# Engineering an antibody Fv against a Phycisphaerae helix-turn-helix domain protein

The starting design was an antibody Fv seated across a loop and its neighbouring helices in a helix-turn-helix domain protein from Phycisphaerae. All structures and outcomes described here were computed, and none was tested experimentally.

Target sequence: MNQVLTEVEYVNAPVLALRPREAAKALGLGERKLWELTNRGIIPHIKLDKCVLYPVDALRAWLVHHASGGERQ

Starting design: VH: EVQLVESGGGLVQPGGSLRLSCAASGLTISDKWMSWVRQAPGKGLEWVSVFTDDDDTANADSVKGRFTISRDNSKNTLYLQMNSLRAEDTAVYYCARVQFFKMFSVWGQGTTVTVSS VL: DIQMTQSPSSLSASVGDRVTITCRASQSIGIAVNWYQQKPGKAPKLLIYAAKFLHSGVPSRFSGSGSGTDFTLTISSLQPEDFAIYYCQESRPGSGVWTFGPGTKVDIK

Backbone model:
Amino acid sequence: MNQVLTEVEYVNAPVLALRPREAAKALGLGERKLWELTNRGIIPHIKLDKCVLYPVDALRAWLVHHASGGERQ
Amino acid sequence: EVQLVESGGGLVQPGGSLRLSCAASGLTISDKWMSWVRQAPGKGLEWVSVFTDDDDTANADSVKGRFTISRDNSKNTLYLQMNSLRAEDTAVYYCARVQFFKMFSVWGQGTTVTVSS
Amino acid sequence: DIQMTQSPSSLSASVGDRVTITCRASQSIGIAVNWYQQKPGKAPKLLIYAAKFLHSGVPSRFSGSGSGTDFTLTISSLQPEDFAIYYCQESRPGSGVWTFGPGTKVDIK
């Protein structure tokens, strides 16, 4: 019997958080620069044990926040 | 674990001076935003001063010209030099780390300054 | 300069209650609000940043909402450890001034 529905509609699932390489690309930064800004506490991130994730919605909010008033951290 | 430990509070007469210290552990402060925030007895929180990751500083208008924030990177310690103290400077003084969205993400336990005759 | 106000200034509630605290900015500040909890004799603790984002380690019963001038902190089911004073803070970039609201005290009924 063909299980037509085994290809469940896992299509266009939202990306909730980015890994460092993906975040650097999305922000137009080098990975070294992203890491520097992350360690300095400048860019929104989550530490989960030994990995770092960048929540997409927090990054969007941060970009708007940074752009609207931006001359001083 | 990040810890911030304030010290140097005490009783001082109006017009006097006092230097507060904030020793950091688990965090290197040399490239971070660090801040002092105070709270008068029974009152709310008041920002006092900030030291930025690139060595700029800013002070609240209420303390401008009287207070100076500084840091010693070799000792991983933030300072607040308080001169020309007034009764309204009486408060608990907290040291805090500042991160994205200007959030005060880590706080010390506070040190109490009392300015009284 | 931005003025921040909070309402109510104090409230009494029972364990299990839903509690809502509001913060108002004197002009539109987008989502630039952080929320803090302070227990007696203790330093403040960050709860919420940028109006709605929960800080690491903060229980999920805390939530934030709002934009523009009106912001809300909600505790969905009040716990004994939640009796404290709650402060909002304006967090717009580009100012040399950092403003806290006056606080809202949540007491045991």

Binder residues carry the prefix H: (heavy chain) or L: (light chain), and target residues have none. Numbering is sequential along each chain.

In CDR-H3, H:Gln99 rested on Gly41, while H:Phe100 made a main-chain hydrogen bond with that glycine and lay along Ile42, Ile43 and Pro44 of the target loop. H:Phe101 met the following helix at Ala61, Trp62 and His65. It was flanked by L:Phe53, on Asp57, Ala58 and Ala61, and by L:Pro93, on His65. Just before the loop, Arg40 packed against H:Asp31 and H:Lys32 and formed a salt bridge with H:Asp53. H:Trp33 touched the C-terminal Gln73.

Each step was built on and compared with the best design so far, called the reference.

## Step 1

H:Arg97Gln/L:Gly94Ser came out about level in the prediction, and the starting design remained the reference. H:Arg97, at the base of CDR-H3, had only grazed Asn39, Arg40 and Gly41, and L:Gly94 in CDR-L3 had brushed Glu71 and Arg72. Such marginal contact may explain the tolerance, although the new residues could not be placed reliably.

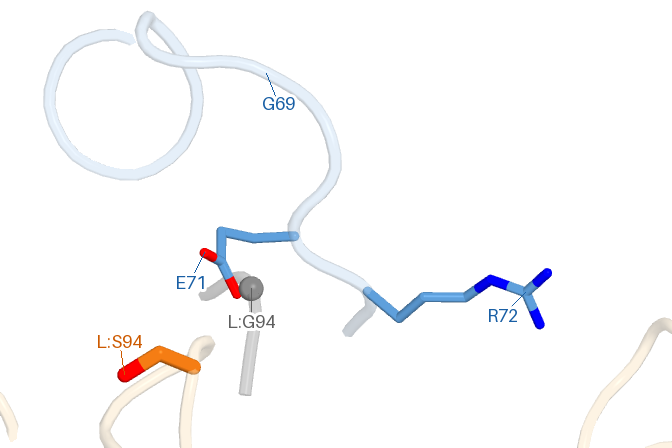
L:Gly94Ser near Gly69, Glu71 and Arg72, with the old residue in gray, the new one in orange and the target's residues in blue. These views use one predicted model apiece and draw its polar contacts as dashes; the description keeps to bonds found in a majority of the models.

## Step 2

The framework substitution L:Tyr49Asn gave a predicted loss and was discarded. The tyrosine had scarcely reached Ala58, and the variant's pose was uncertain, so direct contacts did not explain the result. The aromatic ring may have supported neighbouring binder loops in a way that a small amide could not.

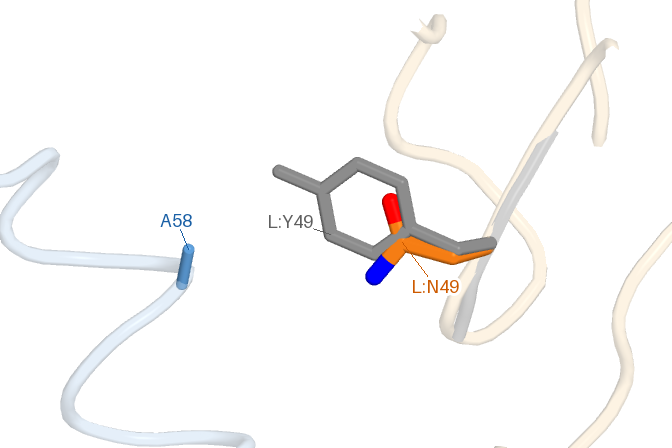
L:Tyr49Asn near Ala58, with the variant laid onto the earlier design's pose.

## Step 3

With H:Phe100Ile/L:Pro93Gln, the modelled interface deteriorated, and the reference stood. The pair replaced the flat ring lying along Ile42 to Pro44 with a branched side chain, and the rigid CDR-L3 proline on His65 with a flexible, polar one. No dependable pose emerged. Either substitution could have spoiled the packing.

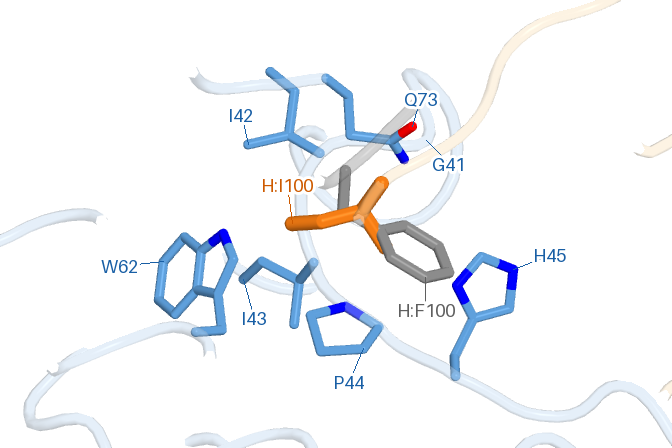
H:Phe100Ile beside target residues Gly41 to His45, Trp62 and Gln73.

## Step 4

H:Gln99Met came out ahead in the prediction and became the reference. Both side chains packed on Gly41, so the contact changed in chemistry while keeping its partner. Methionine has about the reach of glutamine but no amide to strip of water, which plausibly made it easier to bury against the target loop.

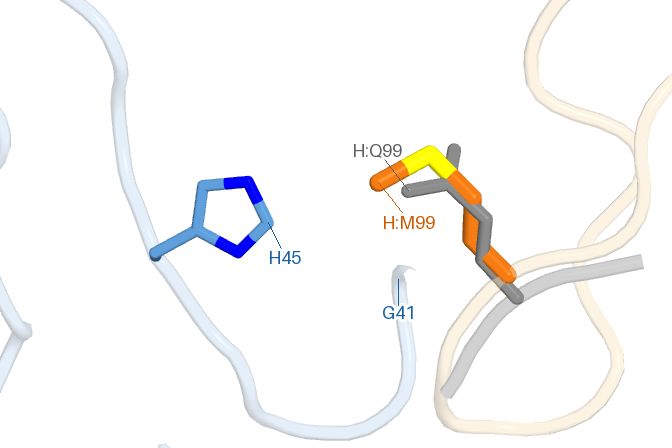
H:Gln99Met with Gly41 and His45.

## Step 5

H:Asp31Glu/H:Phe101Pro produced a large predicted loss and was dropped. H:Asp31 had leaned on Arg40, and H:Phe101 had covered Ala61, Trp62 and His65; where their replacements sat was unclear. Glutamate preserved the charge, whereas proline removed an aromatic ring and constrained the CDR-H3 backbone. Proline was therefore the likelier cause, though it was not tested alone.

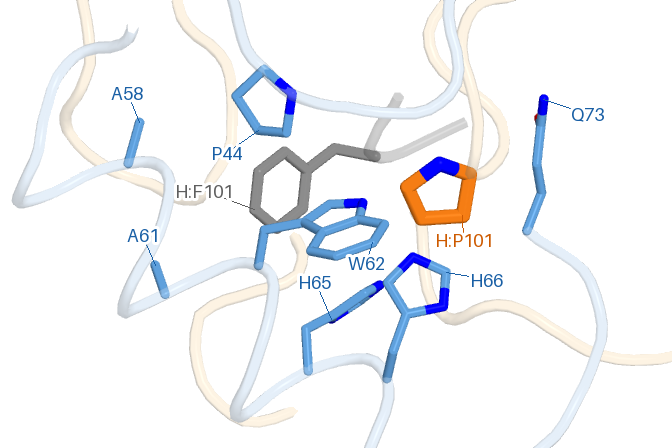
H:Phe101Pro, superimposed on the earlier design's pose, among target residues including Ala61, Trp62 and His65.

## Step 6

H:Met99Lys fell behind in the prediction, so methionine stayed. It had rested on Gly41, whereas the lysine could not be positioned with confidence. Both side chains are long and unbranched, which suggested that length was not enough and that a charged tip suited this site poorly.

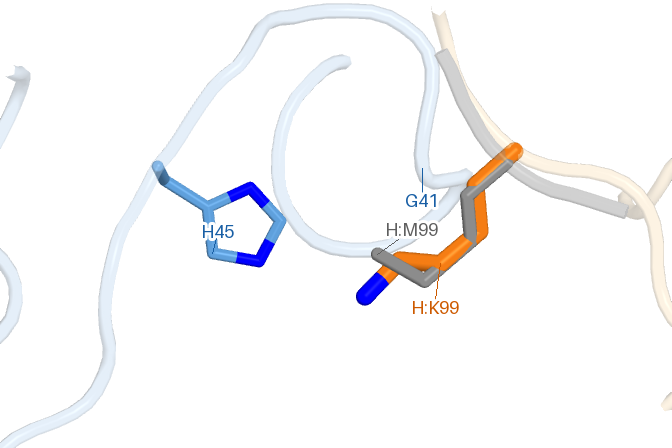
H:Met99Lys with Gly41 and His45.

## Step 7

The modelled interface deteriorated sharply with H:Asp54Gln/L:Phe53Val, and neither was kept. H:Asp54 in CDR-H2 had only skimmed Arg72, but L:Phe53 in CDR-L2 had spanned Asp57, Ala58 and Ala61. Valine was probably too short to cover that shallow, alanine-rich helix face. The pose was uncertain, however, and the lost negative charge may also have mattered.

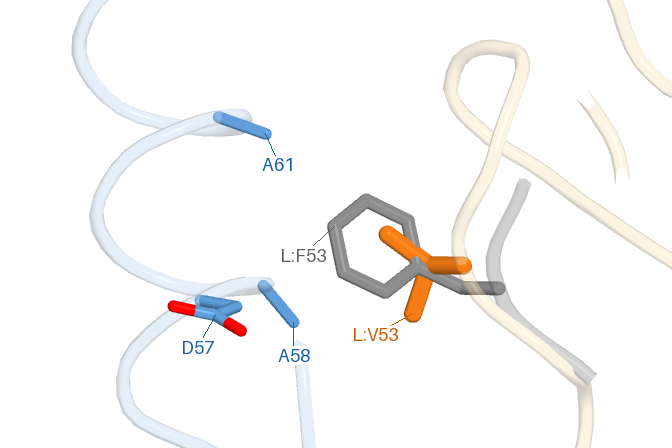
L:Phe53Val facing Asp57, Ala58 and Ala61.

## Step 8

H:Trp33Ile/H:Phe100Tyr/L:Gly96Trp brought a predicted gain, and all three entered the reference. H:Tyr100 kept the main-chain bond to Gly41, packed along Ile42 to Pro44 and added a hydrogen bond to the His45 backbone, presumably through its hydroxyl. In CDR-H1, H:Ile33 gave up the tryptophan's contact with Gln73 and just reached Ile42. L:Trp96 in CDR-L3 engaged the target's tail, which glycine had not held, packing on Arg72 and Gln73 and hydrogen bonding to the Gln73 backbone. The gain could not be assigned to any one substitution.

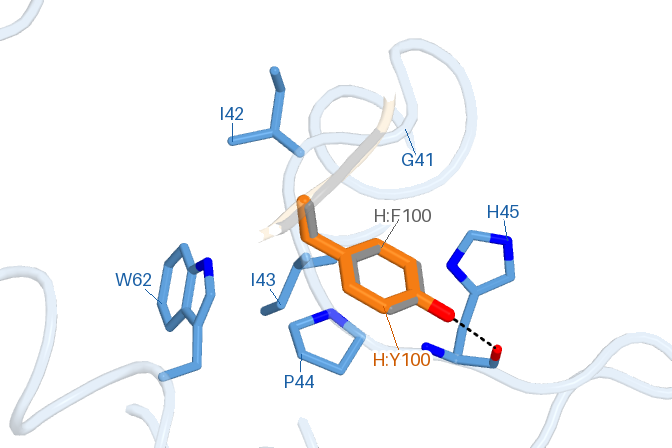
H:Phe100Tyr beside target residues Gly41 to His45 and Trp62.

## Step 9

H:Tyr100Met/H:Phe101Tyr came out far behind in the prediction and was set aside. The pair altered both central aromatic residues and left no trustworthy pose. Methionine offered neither a ring for the target loop nor a hydroxyl for His45, while tyrosine added a polar group to the ring that had packed on Ala61, Trp62 and His65. Either or both could have been responsible.

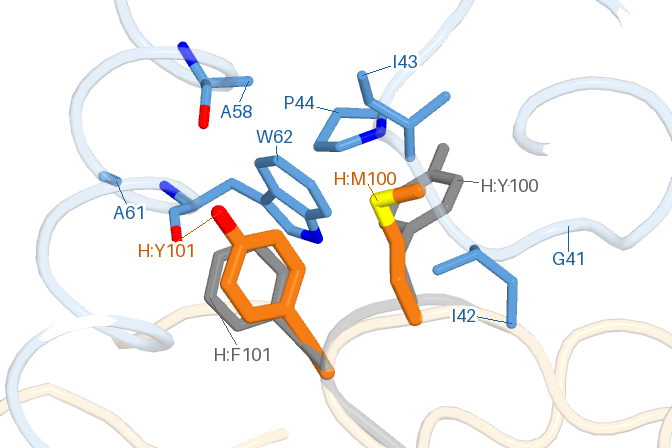
H:Tyr100Met/H:Phe101Tyr, overlaid on the earlier design's pose, with Gly41 to Pro44, Ala58, Ala61 and Trp62.

## Step 10

A large predicted loss followed H:Arg97Pro/L:Arg92Asn, leaving the reference unchanged. Proline gave up the arginine's faint contact with Asn39 to Gly41, while L:Asn92 in CDR-L3 grazed His65 as its predecessor had. Further away, H:Asp31 lost its hydrogen bond to Asn39 and its packing on Arg40, and H:Lys32 came off Asn39. These indirect effects suggested that one or both arginines helped to position the binding loops.

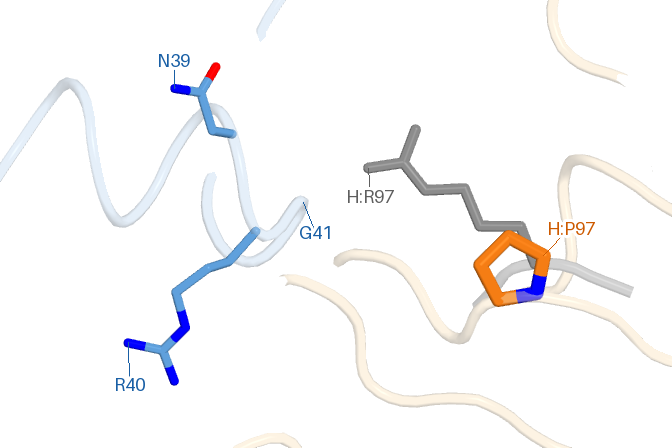
H:Arg97Pro near Asn39, Arg40 and Gly41.

## Step 11

H:Asp31Leu/L:Tyr49Arg made the modelled interface much worse and was rejected. Leucine still packed on Arg40, but it had no complementary charge and lost the hydrogen bond to Asn39. L:Arg49 made no lasting target contact. Elsewhere, H:Phe101 picked up Pro44, and H:Tyr100 lost its bond to His45. Together with step 2, this fitted a supporting role for L:Tyr49, without clearing the leucine.

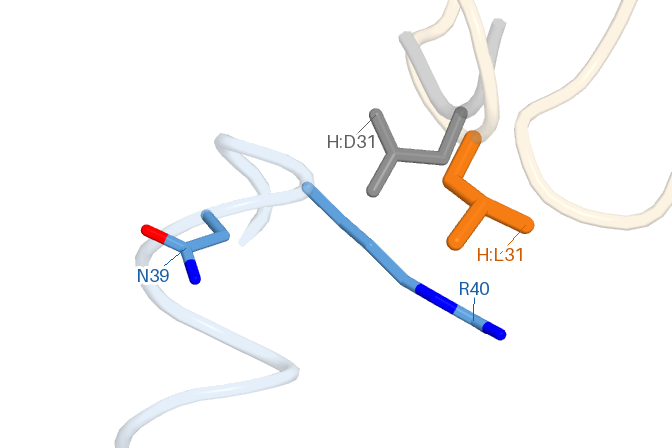
H:Asp31Leu next to Asn39 and Arg40.

## Step 12

H:Asp31Asn/H:Tyr100Phe/L:Trp96Gly left the prediction essentially unchanged, and the reference was retained. H:Asn31 stayed on Arg40 without bonding to Asn39, H:Phe100 lost the Ile42 packing and the His45 bond, and L:Gly96 released the tail. The contacts did not explain why this cost so little. Since two substitutions from step 8 had been reversed, H:Ile33 may have mattered more than its light contact implied, or H:Asn31 may have compensated.

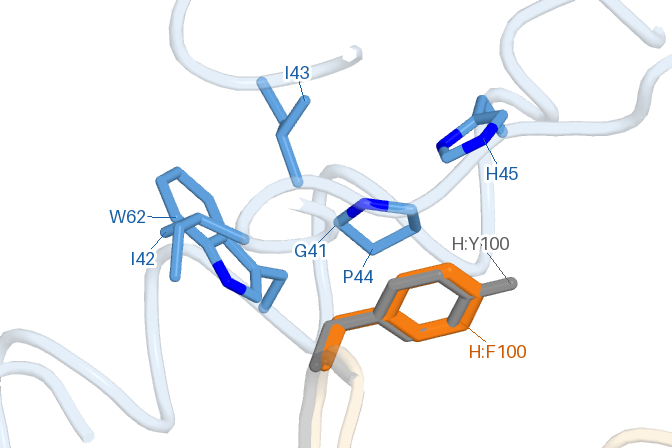
H:Tyr100Phe with target residues Gly41 to His45 and Trp62.

## Step 13

H:Met99Leu caused a large predicted loss and was not adopted. Leucine still packed on Gly41, but the hydrogen bond from H:Asp31 to Asn39 disappeared. Hydrophobicity alone thus could not account for methionine's advantage. Taken with glutamine and lysine, leucine pointed to a preference for a side chain that was both nonpolar and unbranched.

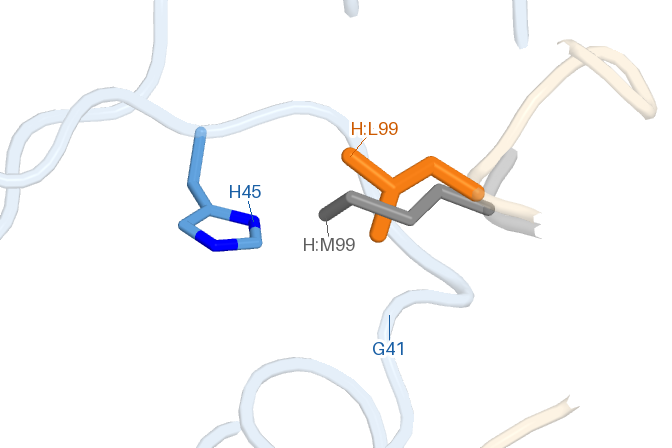
H:Met99Leu with Gly41 and His45.

## Step 14

The modelled interface improved with H:Ser30Arg/L:Ala32Gly, which became the reference. Neither serine nor arginine held the target from that CDR-H1 position, and L:Gly32 in CDR-L1 brushed His65 as alanine had. H:Asp31 even lost its bond to Asn39 and its packing on Arg40. The contacts left the gain unexplained, although removing a methyl group may have let the light chain settle better against the helix.

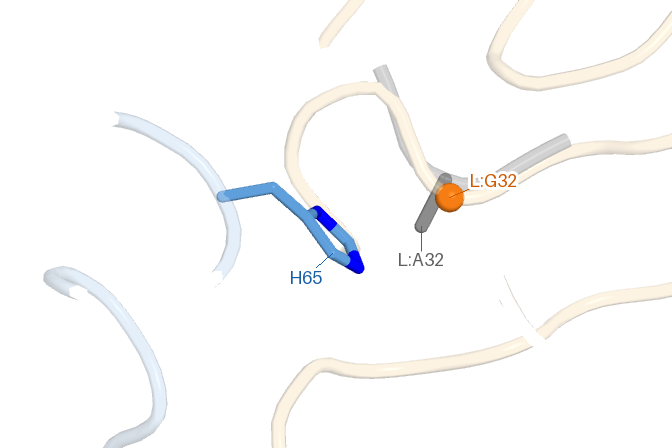
L:Ala32Gly near His65.

## Step 15

H:Ile33Met/L:Tyr49Leu/L:Phe53Trp finished far behind in the prediction and was discarded. The light contacts of H:Ile33 with Arg40 and Ile42 vanished, as did that of L:Tyr49 with Ala58. L:Trp53 retained Asp57 and Ala58, but neither it nor nearby L:Ile31 now packed on Ala61. A new hydrogen bond from H:Arg97 to the Asn39 backbone did not compensate. The bulkier ring may have shifted the light chain, though its effect was not isolated.

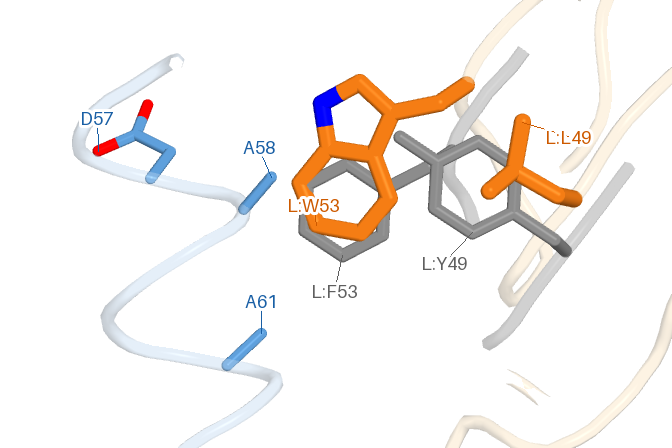
L:Phe53Trp/L:Tyr49Leu with Asp57, Ala58 and Ala61.

## Step 16

With H:Tyr100Phe/L:Arg92Asn, the modelled interface deteriorated greatly, and the reference held. Phenylalanine again lost Ile42 and the His45 bond, while L:Asn92 stayed at the fringe of His65. The loss came despite new contacts: H:Asp31 packed on Arg40, H:Asp53 formed a salt bridge with Arg72, and H:Arg97 bonded to the Asn39 backbone. Phenylalanine had been tolerated in step 12, and L:Arg92Asn had shared in the loss at step 10, so suspicion fell on the light-chain substitution, without proof.

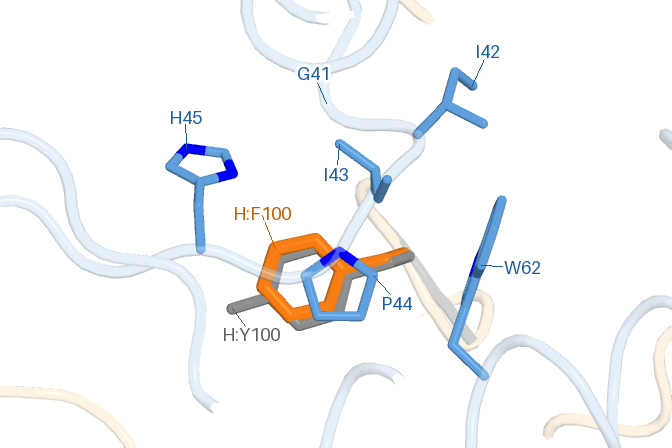
H:Tyr100Phe alongside target residues Gly41 to His45 and Trp62.

## Step 17

H:Asp31Val/L:Pro93Ile/L:Ser95Asp gave a predicted loss and was not carried forward. Valine, like aspartate, only skimmed Asn39 and Arg40. L:Ile93 kept His65 but exchanged the proline's contacts with Ser68 and Gly69 for His66, Gly70 and Glu71. L:Asp95 lost the serine's faint contact with Glu71. A less rigid CDR-L3, or repulsion between L:Asp95 and Glu71, could have contributed.

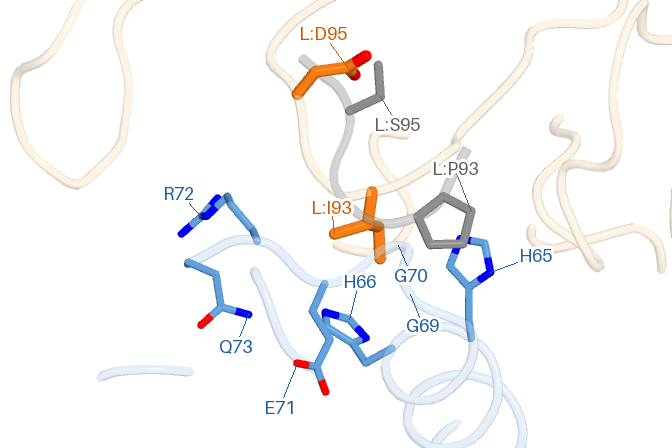
L:Pro93Ile/L:Ser95Asp near His65, His66 and Gly69 to Gln73.

## Step 18

H:Asp55Gly made no appreciable difference to the prediction, so aspartate was kept. Neither residue had a steady contact with the target, consistent with a CDR-H2 position outside the interface.

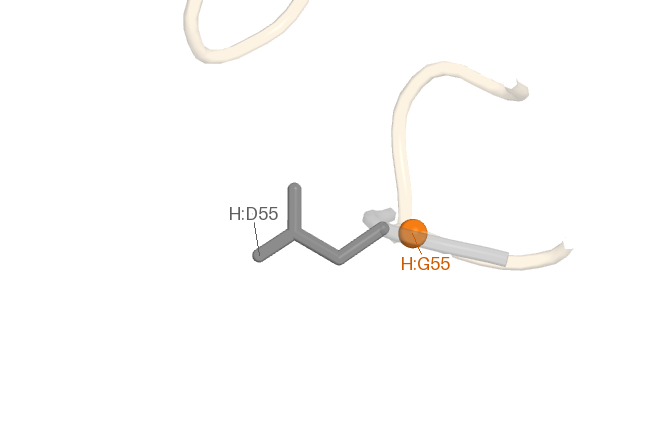
H:Asp55Gly, with no target residue close enough to be drawn.

## The final design

The best design was the reference established in step 14, which came out far ahead of the start in the prediction and had a confidently modelled interface. It carried H:Ser30Arg/H:Trp33Ile/H:Gln99Met/H:Phe100Tyr and L:Ala32Gly/L:Gly96Trp.

Final sequence: VH: EVQLVESGGGLVQPGGSLRLSCAASGLTIRDKIMSWVRQAPGKGLEWVSVFTDDDDTANADSVKGRFTISRDNSKNTLYLQMNSLRAEDTAVYYCARVMYFKMFSVWGQGTTVTVSS VL: DIQMTQSPSSLSASVGDRVTITCRASQSIGIGVNWYQQKPGKAPKLLIYAAKFLHSGVPSRFSGSGSGTDFTLTISSLQPEDFAIYYCQESRPGSWVWTFGPGTKVDIK

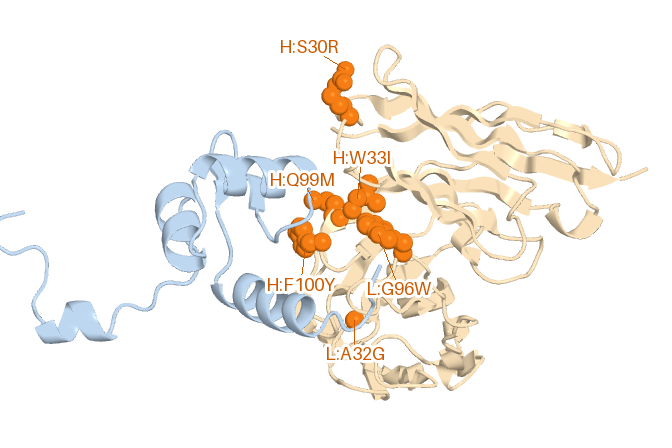
The whole final complex, with the target in pale blue, the binder in pale orange and the side chains that differ from the start as orange spheres.

## What this target wants from a binder

At the target loop, the predictions favored unbranched, nonpolar H:Met99 against Gly41, the only gain traced to a single substitution. Beside it they favored an aromatic residue covering the loop and bonding to Gly41 through its main chain. H:Tyr100 also reached the His45 backbone, although phenylalanine served about as well in one combination.

Along the helix, they favored phenylalanine rings, H:Phe101 on Ala61, Trp62 and His65 and L:Phe53 on Asp57, Ala58 and Ala61, with compact L:Pro93 on His65, Ser68 and Gly69. L:Ile31 added packing on Ala61, and the L:Ser91 backbone bonded to His65. At the polar edge, H:Lys32 hydrogen bonded to Asn39 and H:Asp53 paired with Arg40, though none of these last four binder residues was varied.

The predictions argued most directly against replacing H:Met99 with lysine or leucine, or L:Tyr49 with asparagine. They also disfavored every combination that removed the ring at heavy-chain position 100 or replaced H:Phe101, L:Tyr49, L:Phe53, L:Arg92 or L:Pro93. They therefore favored preserving both the aromatic core and neighbours such as L:Tyr49 and L:Arg92, which hardly met the target.